# Shaping a minibinder against coenzyme PQQ synthesis protein D

The starting design was an 86-residue minibinder that set two helices and a β-hairpin against its target, coenzyme PQQ synthesis protein D from Methylacidimicrobium. All structures were computed, and each change in binding reflects a prediction model's assessment of the interface rather than a measurement.

Target sequence: MDIAKRERLERAGEAVSTEIDGAIVILQTEDGIYYQLDGVGRRIWELLEEPASLEALVSALVAEFEVDKNRCLADTEALLGELLERRLVRRVGDFR

Starting binder sequence: SEEEKEEALEELERKYKKILEKLENGNDPEAKELVSDFLKDVVEFYMKYSEPEYKPSPFGGGFGKVKGDKELAKLTEELFKALEKQ

The predicted pose of the binder on its target:
Amino acid sequence: MDIAKRERLERAGEAVSTEIDGAIVILQTEDGIYYQLDGVGRRIWELLEEPASLEALVSALVAEFEVDKNRCLADTEALLGELLERRLVRRVGDFR
Amino acid sequence: SEEEKEEALEELERKYKKILEKLENGNDPEAKELVSDFLKDVVEFYMKYSEPEYKPSPFGGGFGKVKGDKELAKLTEELFKALEKQ
């Protein structure tokens, strides 16, 4: 799944979430599947409280964590791809 | 047991009705917490009566997944929608 670095992404309206013991729990309300994110994945979900691009997310994560930028970009893109596939995240301006 | 699961589901449905009634009776300052707690209860229900799948995240954390029930998911969604109308 291709994600342009400057394309902004946002949480899908069908994804509701709350925090439990330091992890984020997300319910996709259309299919009834629950998801749990912890670690840096939890942080990515928190940053998506406001729309953000892949480039902006990677920049914030590199600033907060001691990680290699290229690895961070690849891993963040992979997680966003999974979130998009499961309809927990959507592209800004995509009418649903 | 199947009987335990059915009793737990009935309890969740009673909680749903009580929370919805509180949301309809006005602005409850604890309403957001009540709805979040309901989501937690539903997740715990599925973790107890379903077999969760866990997928390692590229960042070394985890990405858990539990298949739920569309009926409970719909009740949960209705509470979040009612909360937004406050």

The binder's second strand paired with the edge of the target's sheet, hydrogen-bonding along the stretch from Gly32 to Asp38. Its second and third helices covered the face of that sheet, around target Ile20, Leu27 and Tyr34. Its first strand and hairpin loop reached the target's helices. Each trial edited the best design so far, called the template, and was compared with it.

## The hairpin beside the target's helices

Trial 1, Pro58→His, scored about level with the template. Both side chains rested against target Asp75 from the binder's first strand. Neighboring binder Phe59 lost contact with target Ile44 and Thr76 at no evident cost, and the edit was not kept.

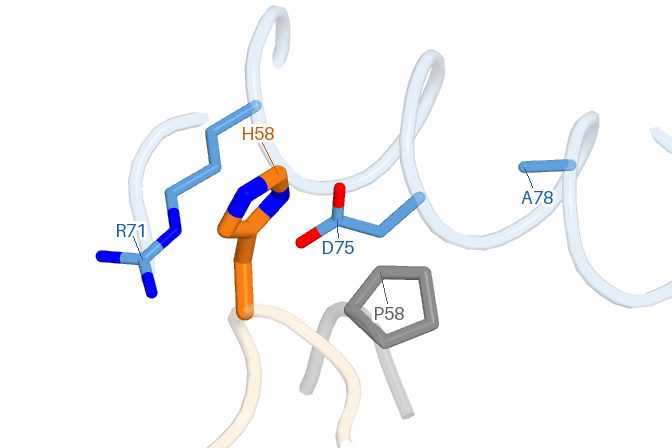
Pro58→His is shown near target Arg71, Asp75 and Ala78, with the old side chain gray, the new one orange and target residues blue. In every panel, a dashed line is a polar contact in that particular model; the text goes by what most predictions agree on, which may be fewer bonds.

Trial 2, Lys55→Val, left predicted binding essentially unchanged. This first-strand lysine had formed a salt bridge with target Glu82 while lying near the like-charged Arg86. Valine only grazed Arg86, and binder Pro58 and Phe59 both gained contact with target Leu79. Removing an attraction and a repulsion together may have had little net effect. The template retained lysine.

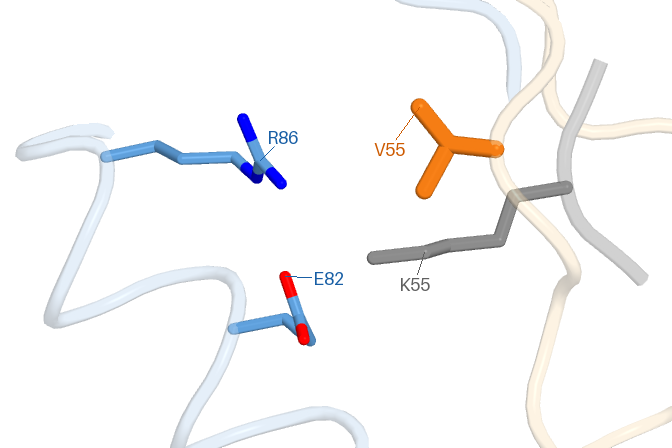
Lys55→Val is shown with target Glu82 and Arg86.

## The face and edge of the target's sheet

Trial 3 combined Leu39→Ile, Tyr46→Phe and Gly62→Ala, and scored below the template. In the binder's second helix, Leu39 had lain against target Ser17, Thr18, Leu27 and Tyr34, and Tyr46 against Tyr34. In its second strand, the Gly62 backbone had hydrogen-bonded to target Asp38. The variant could not be placed reliably, so contacts could not explain why these conservative edits fared poorly together.

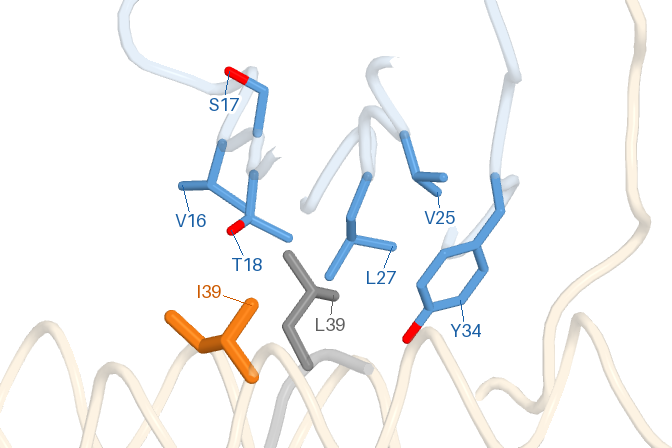
Leu39→Ile is shown among target Val16, Ser17, Thr18, Val25, Leu27 and Tyr34.

With Lys40→Leu, Ala73→Gly and Phe80→Leu, the trial 4 variant was predicted to bind worse. Binder Lys40 had touched target Ile20, while Ala73 and Phe80, in the third helix, had met target Leu27 and Val16 respectively. Glycine tends to weaken helices, and leucine offers less surface than phenylalanine. Either might have mattered, but the variant's position was too uncertain to tell.

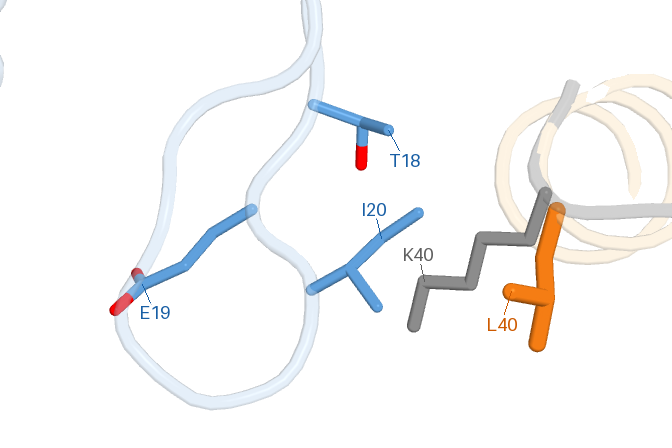
Lys40→Leu is shown near target Thr18, Glu19 and Ile20, with the variant laid onto the template's pose.

Trial 5 made the single edit Gly62→Val and scored above the template. The backbone hydrogen bond to target Asp38 persisted, and adjacent binder Phe63 gained contact with target Glu82. Glycine is flexible, whereas β-branched valine favors an extended backbone, so the edit plausibly steadied the pairing strand. Val62 was carried forward.

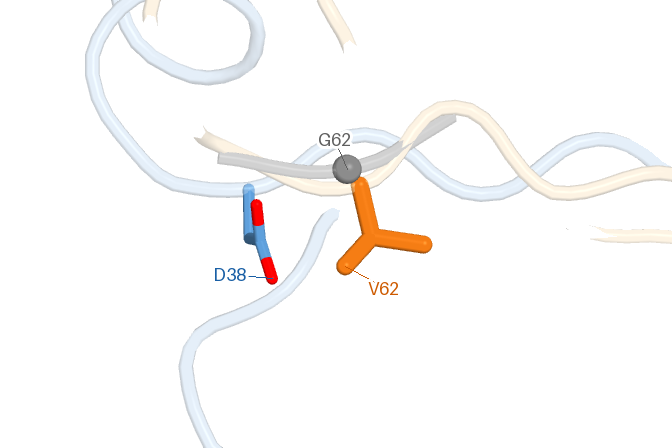
Gly62→Val is shown beside target Asp38.

In trial 6, Ser36→Lys, Lys40→Pro and Val43→Phe gave a design predicted to bind worse. All lay in the binder's second helix. Position 36 still only brushed target Thr18, while proline lost the hydrogen bond from Lys40 to the backbone of target Glu19. Phe43 kept contact with target Val25 and Tyr34 but exchanged Ile20 for Gln36. Proline may have disturbed the helix, or the large ring may have fitted poorly; the trial did not separate these possibilities.

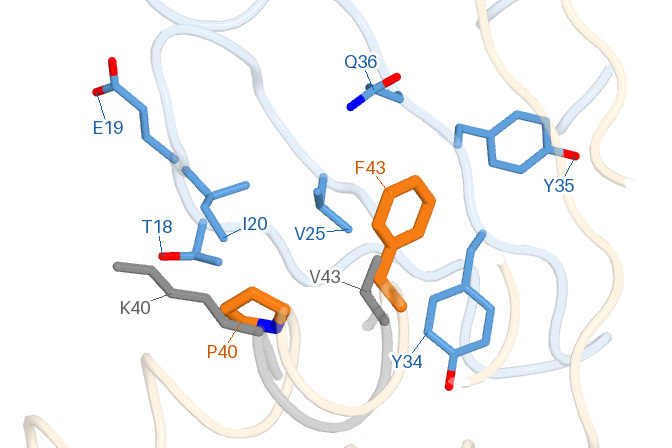
Val43→Phe and Lys40→Pro are shown with target residues including Glu19, Ile20, Val25, Tyr34 and Gln36.

Trial 7, comprising Tyr46→Phe, Gly61→His and Phe80→Leu, scored far below the template. The edits removed a hydroxyl beside target Tyr34, enlarged a second-strand residue near target Asp38, and shrank the side chain on target Val16. No dependable arrangement emerged. Gly61 may have allowed a backbone shape needed just after the hairpin loop, although both other edits had also appeared in earlier losing combinations.

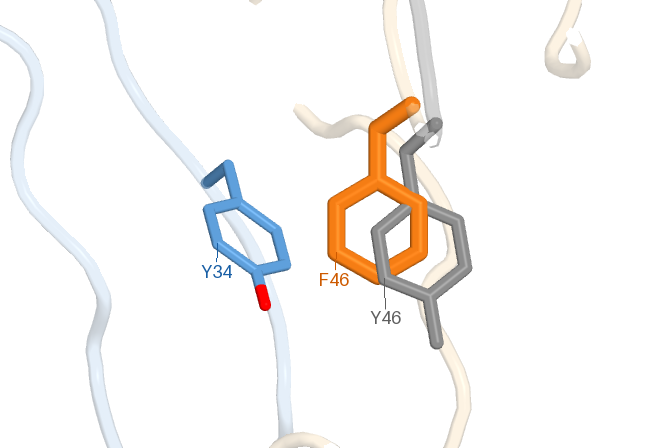
Tyr46→Phe is shown beside target Tyr34, with the variant superimposed on the template's pose.

Trial 8 introduced Tyr46→Met, Lys65→Glu and Glu77→Arg, and the result was predicted to bind better. Flexible Met46 reached target Leu27 as well as Tyr34. On the second strand, Glu65 preserved the packing against target Ile33 and Tyr35 and added a salt bridge with Arg86. Binder Arg77 stayed against target Thr29. The new charge pair and broader nonpolar contact may have outweighed the losses, which included the bridge from binder Lys55 to target Glu82. All three edits entered the template.

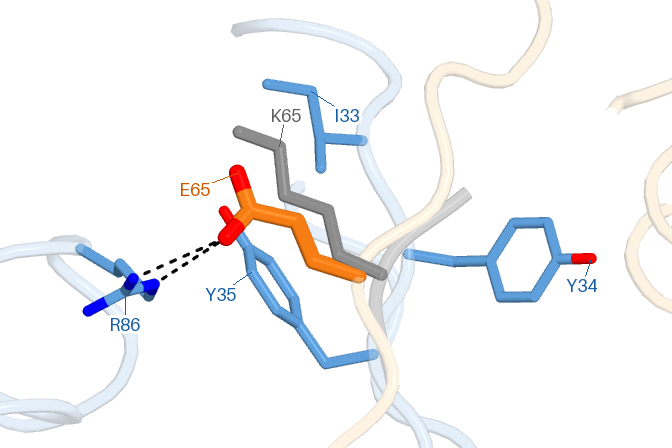
Lys65→Glu is shown with target Ile33, Tyr34, Tyr35 and Arg86.

Pro58→Arg and Thr76→Val, paired in trial 9, scored above the template. Arginine gave up proline's contact with target Asp75 and found no stable partner. Val76, in the third helix, lay on target Leu27 as threonine had. Replacing a hydroxyl with a methyl group should suit that nonpolar neighbor, although the edit was not tested alone. Both edits were kept.

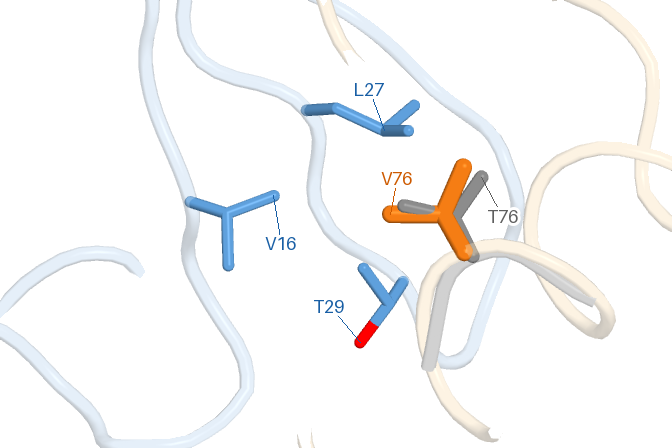
Thr76→Val is shown with target Val16, Leu27 and Thr29.

## The pairing strand and its flanking loops

Trial 10, Lys67→Trp, produced a variant predicted to bind worse. The second-strand lysine had only skimmed target Gly32 and Ile33. Tryptophan settled against Ile33, while binder Val43 lost contact with target Thr18. These small shifts did not clearly explain the decline, but added packing was evidently no guarantee of improvement.

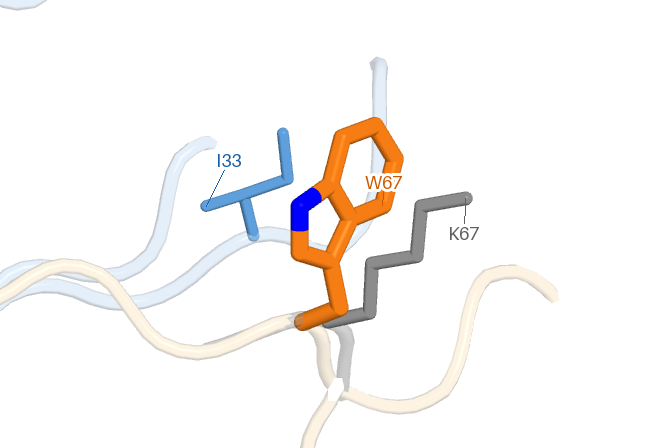
Lys67→Trp is shown beside target Ile33.

Trial 11 joined Glu44→Gln, Phe59→Asn and Ala73→Val, and scored below the template. Binder Gln44 met target Ile20 more closely, and Val73 added contact with target Gly32. In the hairpin loop, however, Asn59 kept none of phenylalanine's contacts with target Val40, Cys72 and Asp75. The backbone hydrogen bond between binder Gly64 and target Gln36 also disappeared. Loss of a hydrophobic anchor was a likely contributor.

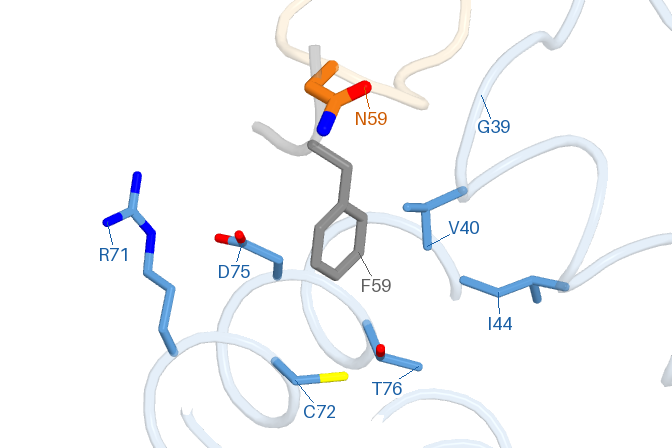
Phe59→Asn is shown among target residues including Val40, Ile44, Cys72 and Asp75.

The trial 12 design, carrying Met47→Leu, Phe59→Leu and Asp69→Asn, was predicted to bind worse. Binder Leu47 still met target Ile20 and Tyr34 and added a backbone hydrogen bond to the latter, while loop position 69 remained at the fringe of target Gly32. Leu59 retained target Val40 and Asp75 but traded Cys72 for Leu79. This site may have preferred an aromatic ring, though the accompanying edits left that uncertain.

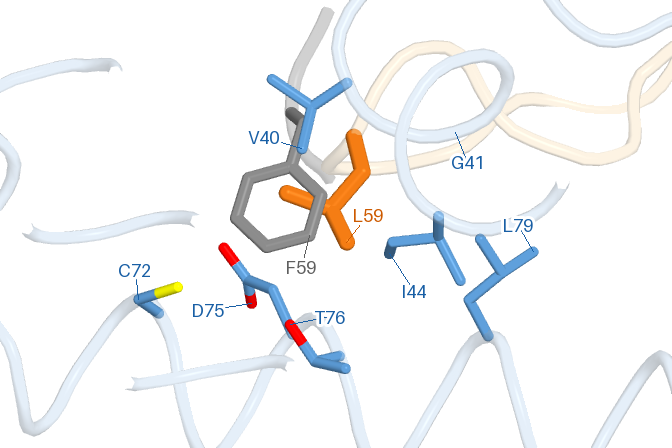
Phe59→Leu is shown among target residues including Val40, Cys72, Asp75 and Leu79.

Glu65→Phe, tested alone in trial 13, scored below the template. The ring lay against target Ile33 and Tyr35 but could not replace the salt bridge to Arg86, and binder Val43 lost touch with target Thr18. Together with trial 8, this suggested that complementary charge mattered more here than hydrophobic bulk.

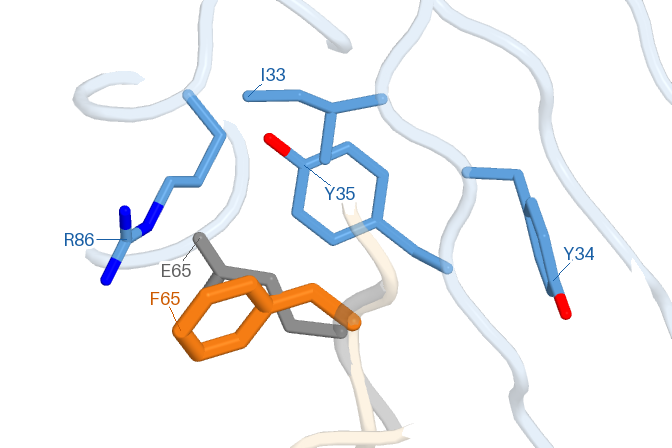
Glu65→Phe is shown with target Ile33, Tyr34, Tyr35 and Arg86.

## Around target Leu27, Gly32 and Tyr34

Trial 14 paired Ala73→His with Val76→Phe and was predicted to bind far worse. Both original side chains had sat against target Leu27, with alanine also touching Thr29. Two rings probably could not fit where the third helix approached the sheet so closely, though there was no trustworthy model of the complex to confirm crowding.

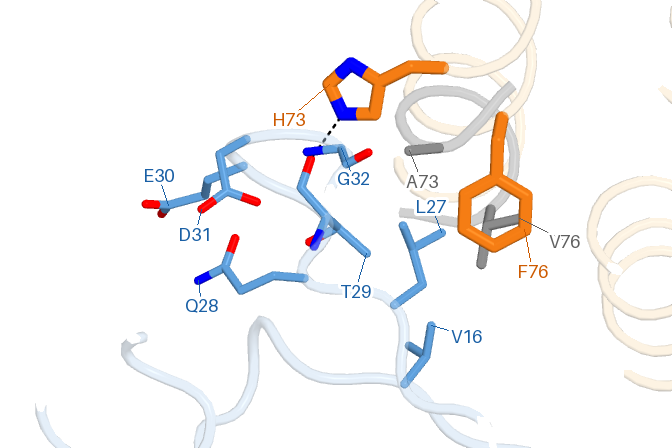
Ala73→His and Val76→Phe are shown with target Val16 and the stretch from Leu27 to Gly32.

In trial 15, Lys40→His, Val62→Glu and Gly68→Thr scored far below the template. Binder His40 maintained contact with target Ile20, but Glu62 brought a negative charge near target Asp38. Thr68 lost the backbone hydrogen bond that glycine had made with target Gly32, just beyond the pairing strand. Charge repulsion and a distorted loop were both plausible causes.

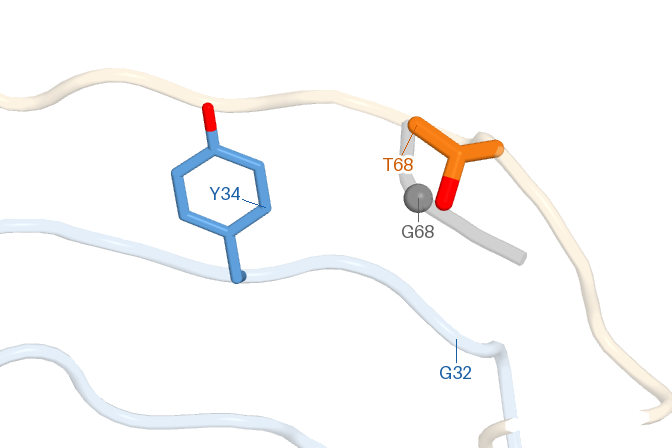
Gly68→Thr is shown with target Gly32 and Tyr34.

Trial 16 combined Phe45→Tyr, Arg58→Pro and Val66→Ala, giving a design predicted to bind better. Binder position 45 had no persistent target contact before or after. The restored Pro58 lay against target Asp75 and Leu79, and Ala66 preserved both backbone pairing and packing with target Tyr34. Binder Ser50 gained a hydrogen bond to that tyrosine, perhaps because alanine left more room, and Lys55 recovered its bridge to target Glu82. No single edit could be credited, and all three were kept.

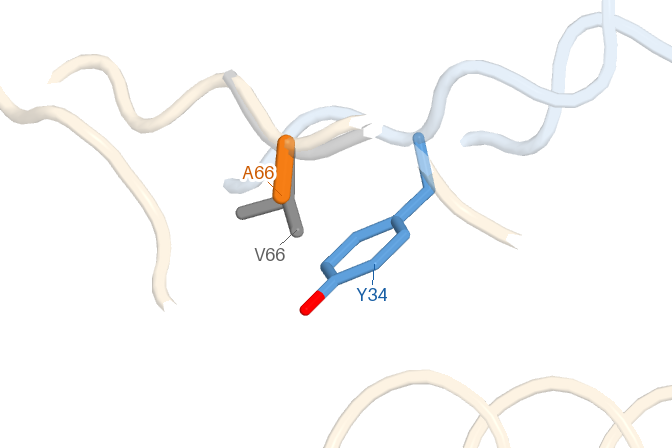
Val66→Ala is shown beside target Tyr34.

## The interface as a whole

The trial 16 design was the best overall, with a confidently modelled interface, and was predicted to bind far better than the start. It carried Phe45→Tyr, Tyr46→Met, Gly62→Val, Lys65→Glu, Val66→Ala, Thr76→Val and Glu77→Arg.

Final binder sequence: SEEEKEEALEELERKYKKILEKLENGNDPEAKELVSDFLKDVVEYMMKYSEPEYKPSPFGGVFGEAKGDKELAKLVRELFKALEKQ

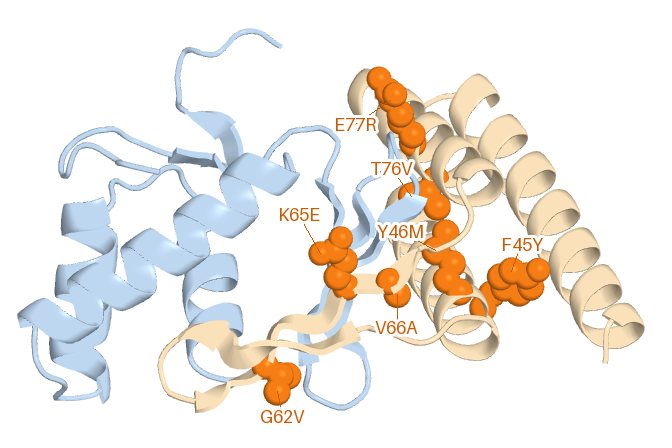
The final complex is shown with the target pale blue, the binder pale orange and side chains that differ from the start as orange spheres.

The predictions favored a binder that extended the target's sheet, with backbone hydrogen bonds from binder positions 62, 64, 66 and 68. Along that edge they favored strand-forming valine at 62, the one improvement isolated by a single edit, and an acidic residue at 65 facing target Arg86. The best design also had small residues at 66 and 68, and the never-edited Phe63 against target Tyr35 and Leu37. An aromatic ring at binder position 59 appeared to suit the site around target Val40 and Cys72, whereas positions 55 and 58 tolerated change.

Across the sheet's face, the favored surface was largely nonpolar: binder Leu39, Val43, Met46, Met47 and Phe80, with compact Ala73 and Val76 over target Leu27. At the rim, binder Arg77 paired with target Glu30. The predictions disfavored phenylalanine at binder position 65 and tryptophan at 67. Less certainly, because the edits came in groups, they argued against rings at 73 and 76, proline or glycine within the contacting helices, negative charge at 62, smaller residues at 59 and 80, and replacing the glycines at 61 and 68.